# Mutations in a minibinder against a DUF86 protein

The target is a DUF86 domain-containing protein from Pseudomonadota.

Target sequence: MKFNTYQAETAAHAARQALILQEAKQRLQQNHSLSALEFSGVAHALQVITESAIGKAKHLLKAQGQVAPVSAYDCFALLHQLRLQTSEELQAWQRAVGLRNRIVHDYLNLDSRVIYRLLETNAYQFMLDFLNTPFQCNPDEVRGIKG

Starting minibinder: QESNEDIELRLYGLFYDYLERNPNLSGADEALERFIRRFREETGVDEDSDEFQYFADDLERLLRRMRRRARRQ

Co-folded model of the target and the binder:
Amino acid sequence: MKFNTYQAETAAHAARQALILQEAKQRLQQNHSLSALEFSGVAHALQVITESAIGKAKHLLKAQGQVAPVSAYDCFALLHQLRLQTSEELQAWQRAVGLRNRIVHDYLNLDSRVIYRLLETNAYQFMLDFLNTPFQCNPDEVRGIKG
Amino acid sequence: QESNEDIELRLYGLFYDYLERNPNLSGADEALERFIRRFREETGVDEDSDEFQYFADDLERLLRRMRRRARRQ
């Protein structure tokens, strides 16, 4: 199925980024800092999983019969309004999108301590969980979202 | 359970989204004041603190960048 292929590809991409983030966390634990190469890899991984999550949020909204908003914030706010994300999950998405916007548009002012804390606390894990949650039926029949 | 850094990221992102939705940037100075106030309210930091000043400077820099972009368009 075209939709099952989308979910499988999304999960596969998330899994590859997860390996990068886990390796970076191990390096941070060992060295108490990341090299410039490692830091750039983490920033890119976080950008990619956030962008993938926005894309999945839009697919889920369409499955709910909604017109998917252009703004990433509106996408997750609408999922929350539909009771498919909690208030706490919405705040987490707002942080993730904020970080992605800093990475893409204001990288020179990105504080490495933000990235380090995110790795140390596994604060990215909710994004991977969202990307890995199966979309179990075709969009016209299912409104369930695993958060 | 949010740290001050988490609140900063979230409010930065929400202010950025506000500016993108208002391409003529009308009301942007009032919005800037609102988001700075909101940071203080959610974090409890003093207005004299380095954290408060860094956040305020961060949003002001973002607004200046968006104003430059709007003038080129």

All structures and binding effects described here were computed, and none is an experimental finding.

Trial 1. The binder received E2R, R10Q, G13D and D58R. E2 and D58 had formed salt bridges with the target's R95 and R102, R10 had rested on its Q91 and Q94, and the backbone of G13 had hydrogen-bonded to its Y73. Predicted binding was greatly reduced relative to the starting design, and no reliable pose emerged. Two charge reversals facing arginines could have caused repulsion, though crowding at position 13 was also plausible.

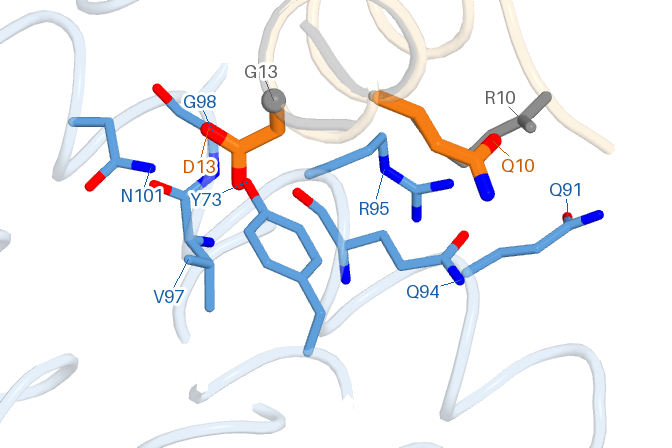
G13D and R10Q overlaid on the earlier pose near target Y73, Q94 and G98, with old side chains gray, new ones orange and target residues blue. The close-ups each come from a single predicted structure, whose polar contacts are dashed; the text goes by what most predictions agree on, which may be fewer bonds.

Trial 2. E2M, E5R, E8R and D58E changed four acidic binder residues. E2 and D58 had paired with the target's R95 and R102, while E5 and E8 had only grazed its R117 and R102. The modelled interaction got much weaker, leaving the binder's position uncertain. Removing three acids and adding two arginines probably suited this arginine-rich surface poorly.

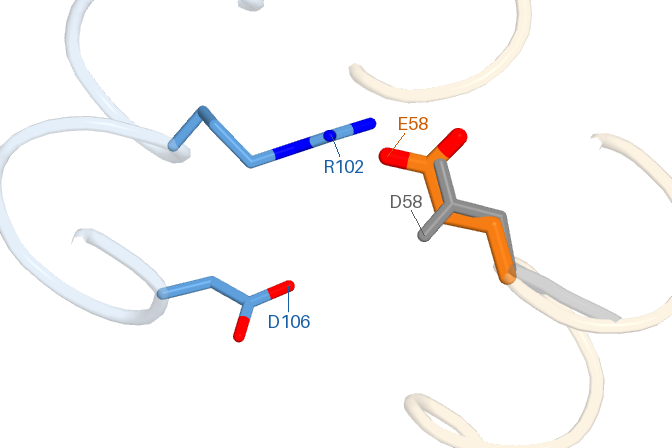
D58E overlaid on the earlier pose beside target R102 and D106.

Trial 3. Y12R, Y16F, D17T and R61L came together. In helix 1, Y12 had lain against the target's R102 and hydrogen-bonded to its D106, while Y16 and D17 had hydrogen-bonded to its H105 and S71. R61, in helix 3, had paired with target D106. The variant was far inferior by the score and could not be placed with confidence. So many polar contacts were altered that no single mutation could be blamed.

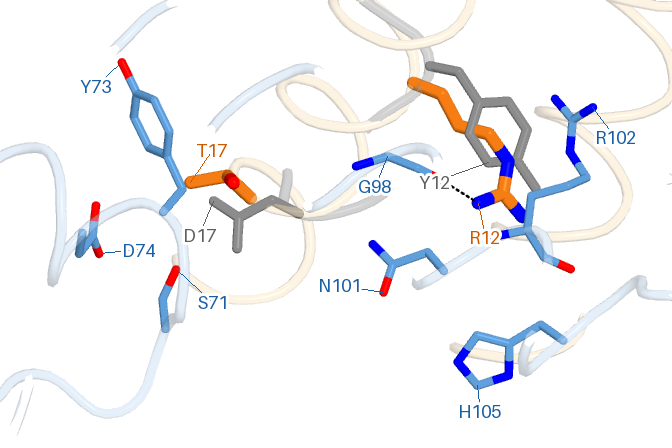
Y12R and D17T with target S71, Y73, N101 and R102.

Trial 4. The mutations were S3T, E5D and D58A. Binder S3 and E5 had brushed the target's R117, and D58 had sat between an attractive partner, target R102, and a like charge, target D106. This variant was predicted to bind more weakly. With no dependable pose, the contacts could not explain why.

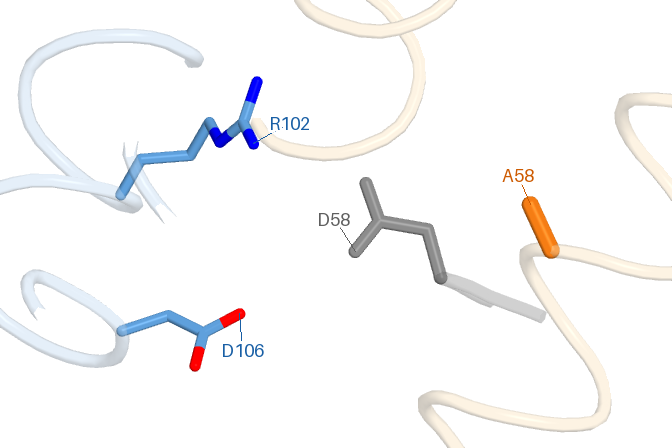
D58A beside target R102 and D106.

Trial 5. S3Q, R10H, G13M and D17N altered helix 1 and the loop before it. S3 had scarcely reached the target's R117, R10 had contacted its Q91 and Q94, and G13 and D17 had both met its Y73. Predicted binding fell steeply, and no convincing complex formed. As in trial 1, the glycine had acquired a side chain, making crowding one candidate among several.

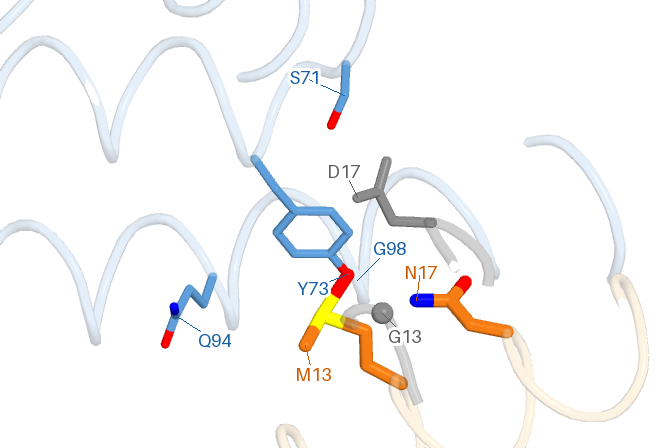
G13M and D17N near target S71, Y73, Q94 and G98.

Trial 6. G13L was tested alone, at the helix 1 position whose backbone had hydrogen-bonded to the target's Y73. The binder was predicted to bind far more weakly, with no trustworthy pose. This one mutation was therefore sufficient for a large loss. The helix probably approached the target too closely here to admit a side chain, which would also fit the aspartate and methionine variants.

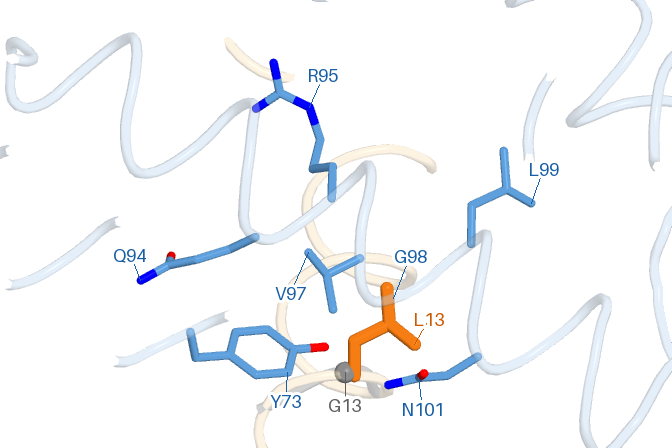
G13L overlaid on the earlier pose among target Y73, Q94, G98 and N101.

Trial 7. D6E, D17A and D58A each replaced a binder aspartate. D6 had leaned on the target's R95 and paired with its R117. D17 had contacted target S71 and Y73 but lay near the acidic D74, much as D58, paired with target R102, lay near D106. The modelled interaction got much stronger, and all three mutations entered the running best.

E6 stayed against R95 without the R117 salt bridge, A17 rested on Y73, and A58 made only glancing contact. Binder E20 now hydrogen-bonded to S71, and binder Y54 to R102 and the backbone of target N109. Relieving two acid-to-acid approaches may have let the helices settle better. The credit could not be divided, and D58A had also been present in the weaker variant of trial 4.

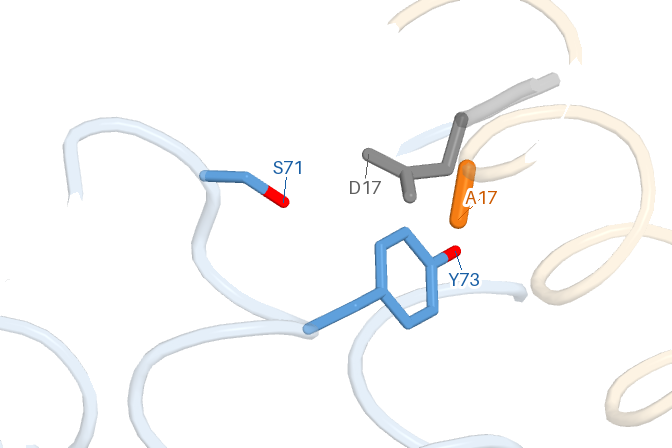
D17A beside target S71 and Y73.

Trial 8. Y12F removed the hydroxyl from a helix 1 ring that lay on the target's G98, N101 and R102. Predicted binding was reduced relative to the running best. F12 kept the contacts with N101 and R102 but lost G98, suggesting that tyrosine filled the site better. The hydroxyl might also have suited the polar surroundings, although the running best showed no hydrogen bond from Y12 to the target.

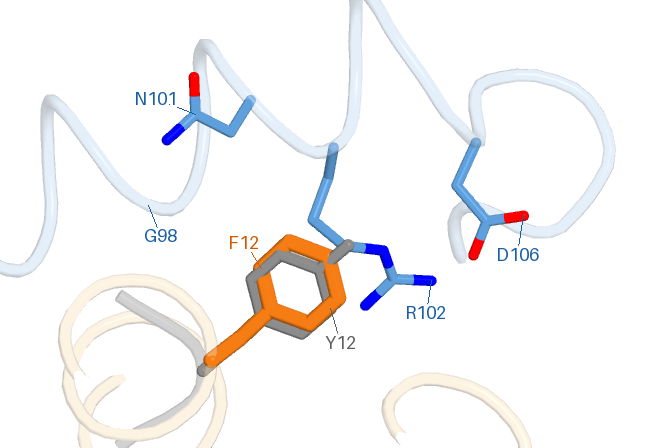
Y12F with target G98, N101, R102 and D106.

Trial 9. E20Y replaced the helix 1 glutamate that hydrogen-bonded to S71, in a target loop. The result was far inferior by the score, and the binder found no well-defined position. A rigid aromatic ring may have been too bulky against this loop, or unable to reproduce the carboxylate's hydrogen bond.

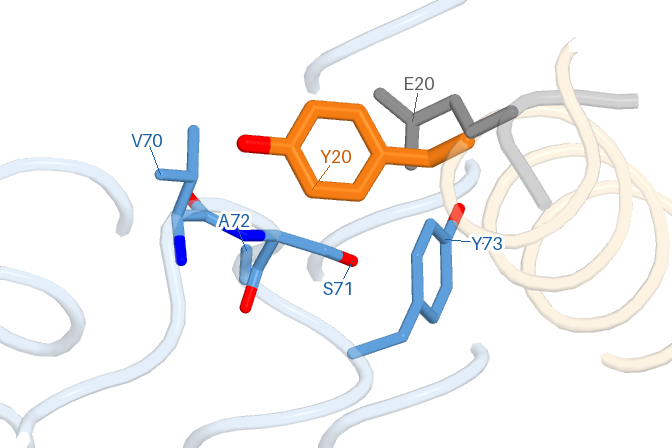
E20Y overlaid on the earlier pose near target V70, S71, A72 and Y73.

Trial 10. E8K, G13Q and A58Y were combined. In the running best, E8 formed a salt bridge with the target's R102, G13 just reached its Q94 and G98, and A58 skimmed its R102 and D106. The modelled interaction weakened sharply and yielded no reliable pose. Given trial 6, filling position 13 could have been enough, although a lysine facing R102 and a large ring at 58 may have contributed.

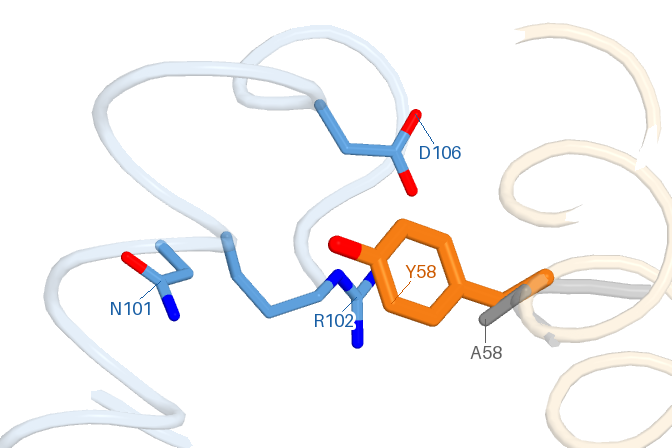
A58Y overlaid on the earlier pose near target N101, R102 and D106.

Trial 11. E8T, Y12L and R61M changed three binder residues around the target's R102. E8 had paired with it, Y12 had lain against it, and R61, despite the nearby like charge, had formed a salt bridge with target D106 and contacted N109. Predicted binding was greatly reduced, and the pose was uncertain. Losing the ring and two ion pairs together probably left this patch poorly matched.

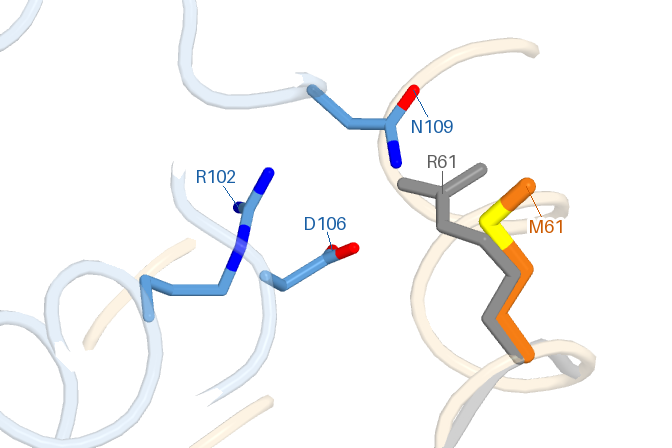
R61M overlaid on the earlier pose beside target R102, D106 and N109.

Trial 12. The binder received S3G, E5A, A17F and Y54F. S3 had hydrogen-bonded to the target's R117, E5 had touched its V114, and A17 its Y73. Y54, in helix 3, had hydrogen-bonded to target R102 and the backbone of N109 and D111. The variant was predicted to bind more weakly.

F17 spread over target S71, Y73 and D74, and binder E6 gained a salt bridge with R117, but G3, A5 and F54 hardly reached their partners. The missing hydroxyl at 54 was a likely cost, since phenylalanine cannot make those hydrogen bonds, though this was not isolated.

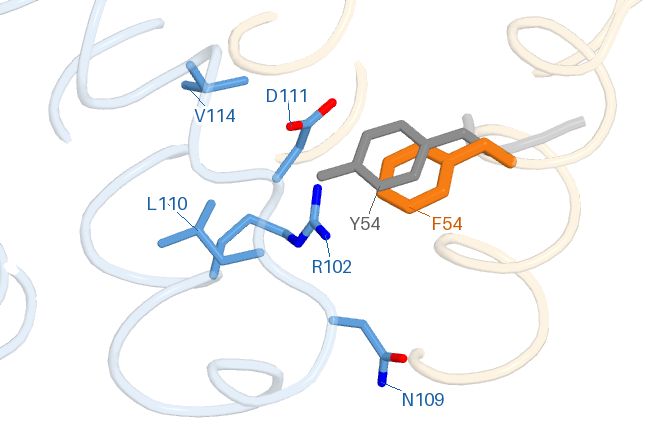
Y54F with target R102, N109 and D111.

Trial 13. L14K replaced a helix 1 leucine that rested on the target's Q94. Predicted binding was improved, and the mutation joined the running best. K14 lay against target Y73 instead, and binder E20 added packing to its hydrogen bond with S71. Lysine's long aliphatic stem can cover an aromatic ring while its charge stays solvated, which may have suited this position. No new salt bridge appeared.

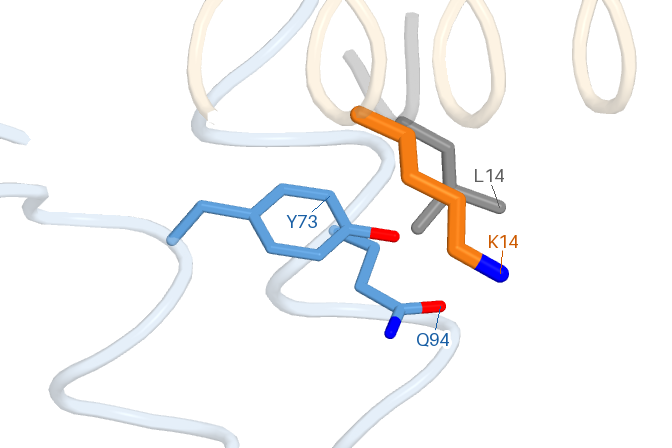
L14K between target Y73 and Q94.

Trial 14. The mutations were S3T, N24D, F52Y and R65K. Binder R65, in helix 3, had lain on the target's H105 and hydrogen-bonded to its backbone. S3 had grazed target R117, while N24 and F52 had no persistent target contact. This variant was superior by the score and became the running best.

K65 hydrogen-bonded to H105, and binder M66 now rested on that histidine too, while binder L9 lost target V114. T3, D24 and Y52 made no lasting contact. A better fit around H105 was the most direct explanation, but indirect effects of those three could not be excluded.

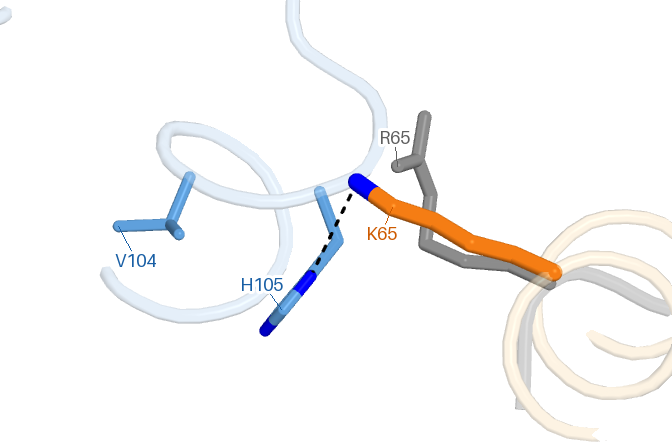
R65K beside target V104 and H105.

Trial 15. E8S removed the helix 1 acid that formed a salt bridge with the target's R102. Predicted binding was essentially unchanged, and the running best kept E8. S8 had no stable contact with the target, so the ion pair apparently contributed little, perhaps because binder Y12 and Y54 already engaged R102.

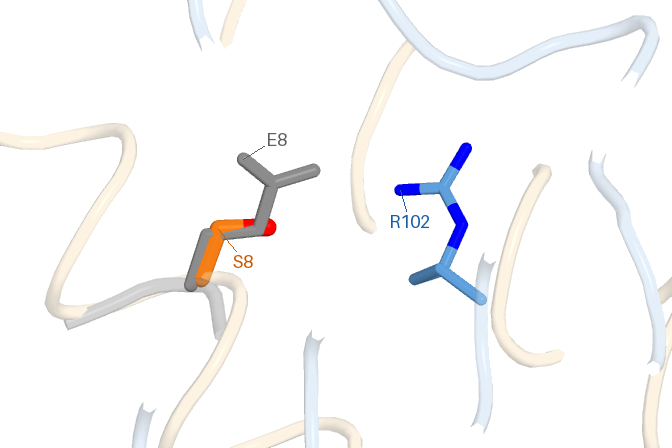
E8S beside target R102.

Trial 16. E5K, E20D and Y54I were introduced together. E5 had paired with the target's R117 while lying near its acidic D111, and E20 had hydrogen-bonded to its S71. Y54 had hydrogen-bonded to target R102 and the backbone of N109 and D111. The modelled interaction got weaker.

K5 paired with D111 and touched target V114, but also approached target R113. Binder E2 and E6 gained contacts with target R95 and R117, respectively, while binder L9 lost R95. The shorter D20 still touched S71 without a hydrogen bond, and I54 lost steady contact altogether. The lost hydrogen bonds probably outweighed the new ion pairs.

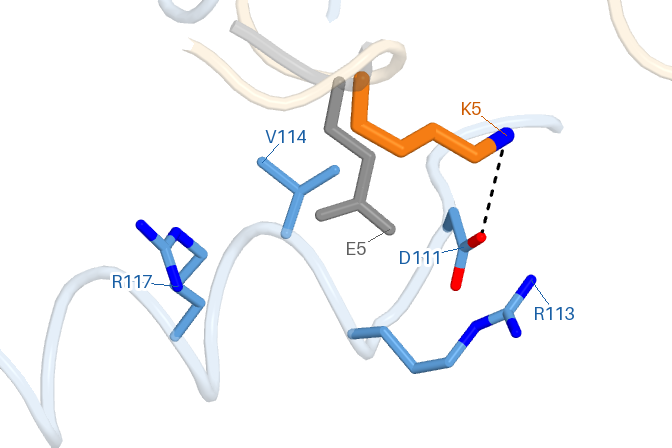
E5K among target D111, R113, V114 and R117.

Trial 17. Y12F, K14E, Y54Q and K65S spanned both binding helices. Y12 had rested on the target's N101 and R102, K14 on its Y73, and Y54 and K65 had hydrogen-bonded to its R102–D111 stretch, K65 at H105. The variant was predicted to bind much more weakly.

F12 and E14 kept the same packing partners, but Q54 and S65 disengaged, and binder M66 left H105. A loosened helix 3 probably added to the cost of Y12F seen in trial 8.

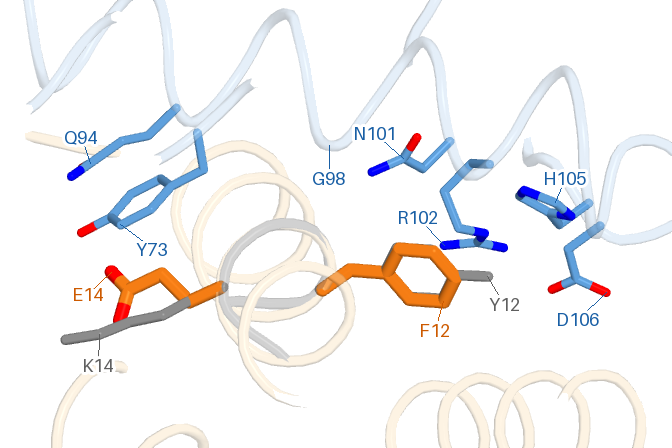
Y12F and K14E with target Y73, N101 and R102.

The best design overall came from trial 14 and carried S3T, D6E, L14K, D17A, N24D, F52Y, D58A and R65K. It was far superior to the start by the score, with a confidently predicted interface.

Final sequence: QETNEEIELRLYGKFYAYLERNPDLSGADEALERFIRRFREETGVDEDSDEYQYFADALERLLRKMRRRARRQ

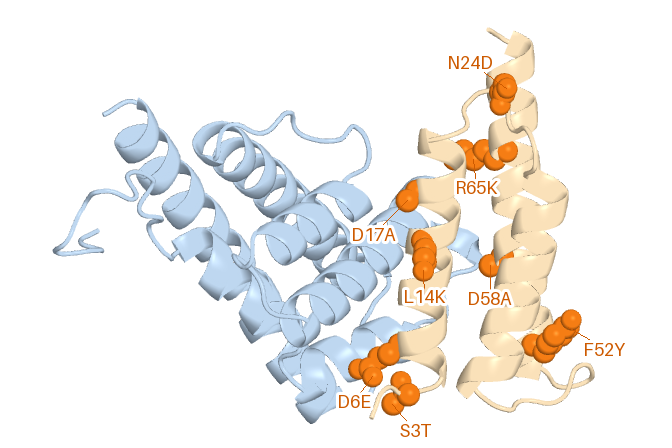
The whole final complex, with the target pale blue, the binder pale orange and side chains that differ from the start as orange spheres.

Against this target, the predictions favored a close-fitting helix 1 with glycine at 13, tyrosine at 12 against the target's N101 and R102, lysine at 14 on its Y73, and glutamate at 20 reaching its S71. Each was supported by a single-mutation trial. The best model also placed binder L9 on target R95 and L99, Y16 on N101 and H105, and R21 opposite D74, though their individual contributions were not tested.

In helix 3, the evidence came from combined mutations. It favored tyrosine at 54, hydrogen-bonding to the target's R102 and loop backbone, arginine at 61 for its D106, and lysine at 65, which surrounded its H105 together with binder L62 and M66. Alanines at 17 and 58, near the target's D74 and D106, accompanied the largest predicted gain.

The predictions argued against adding a side chain at 13, putting tyrosine at 20, or replacing the tyrosines at 12 and 54. Variants that turned N-terminal acids into bases facing the target's arginines also fared poorly, always alongside other changes. Yet the salt bridge from binder E8 was dispensable, so close fit and well-placed hydrogen bonds appeared to matter more to predicted binding than keeping every ion pair.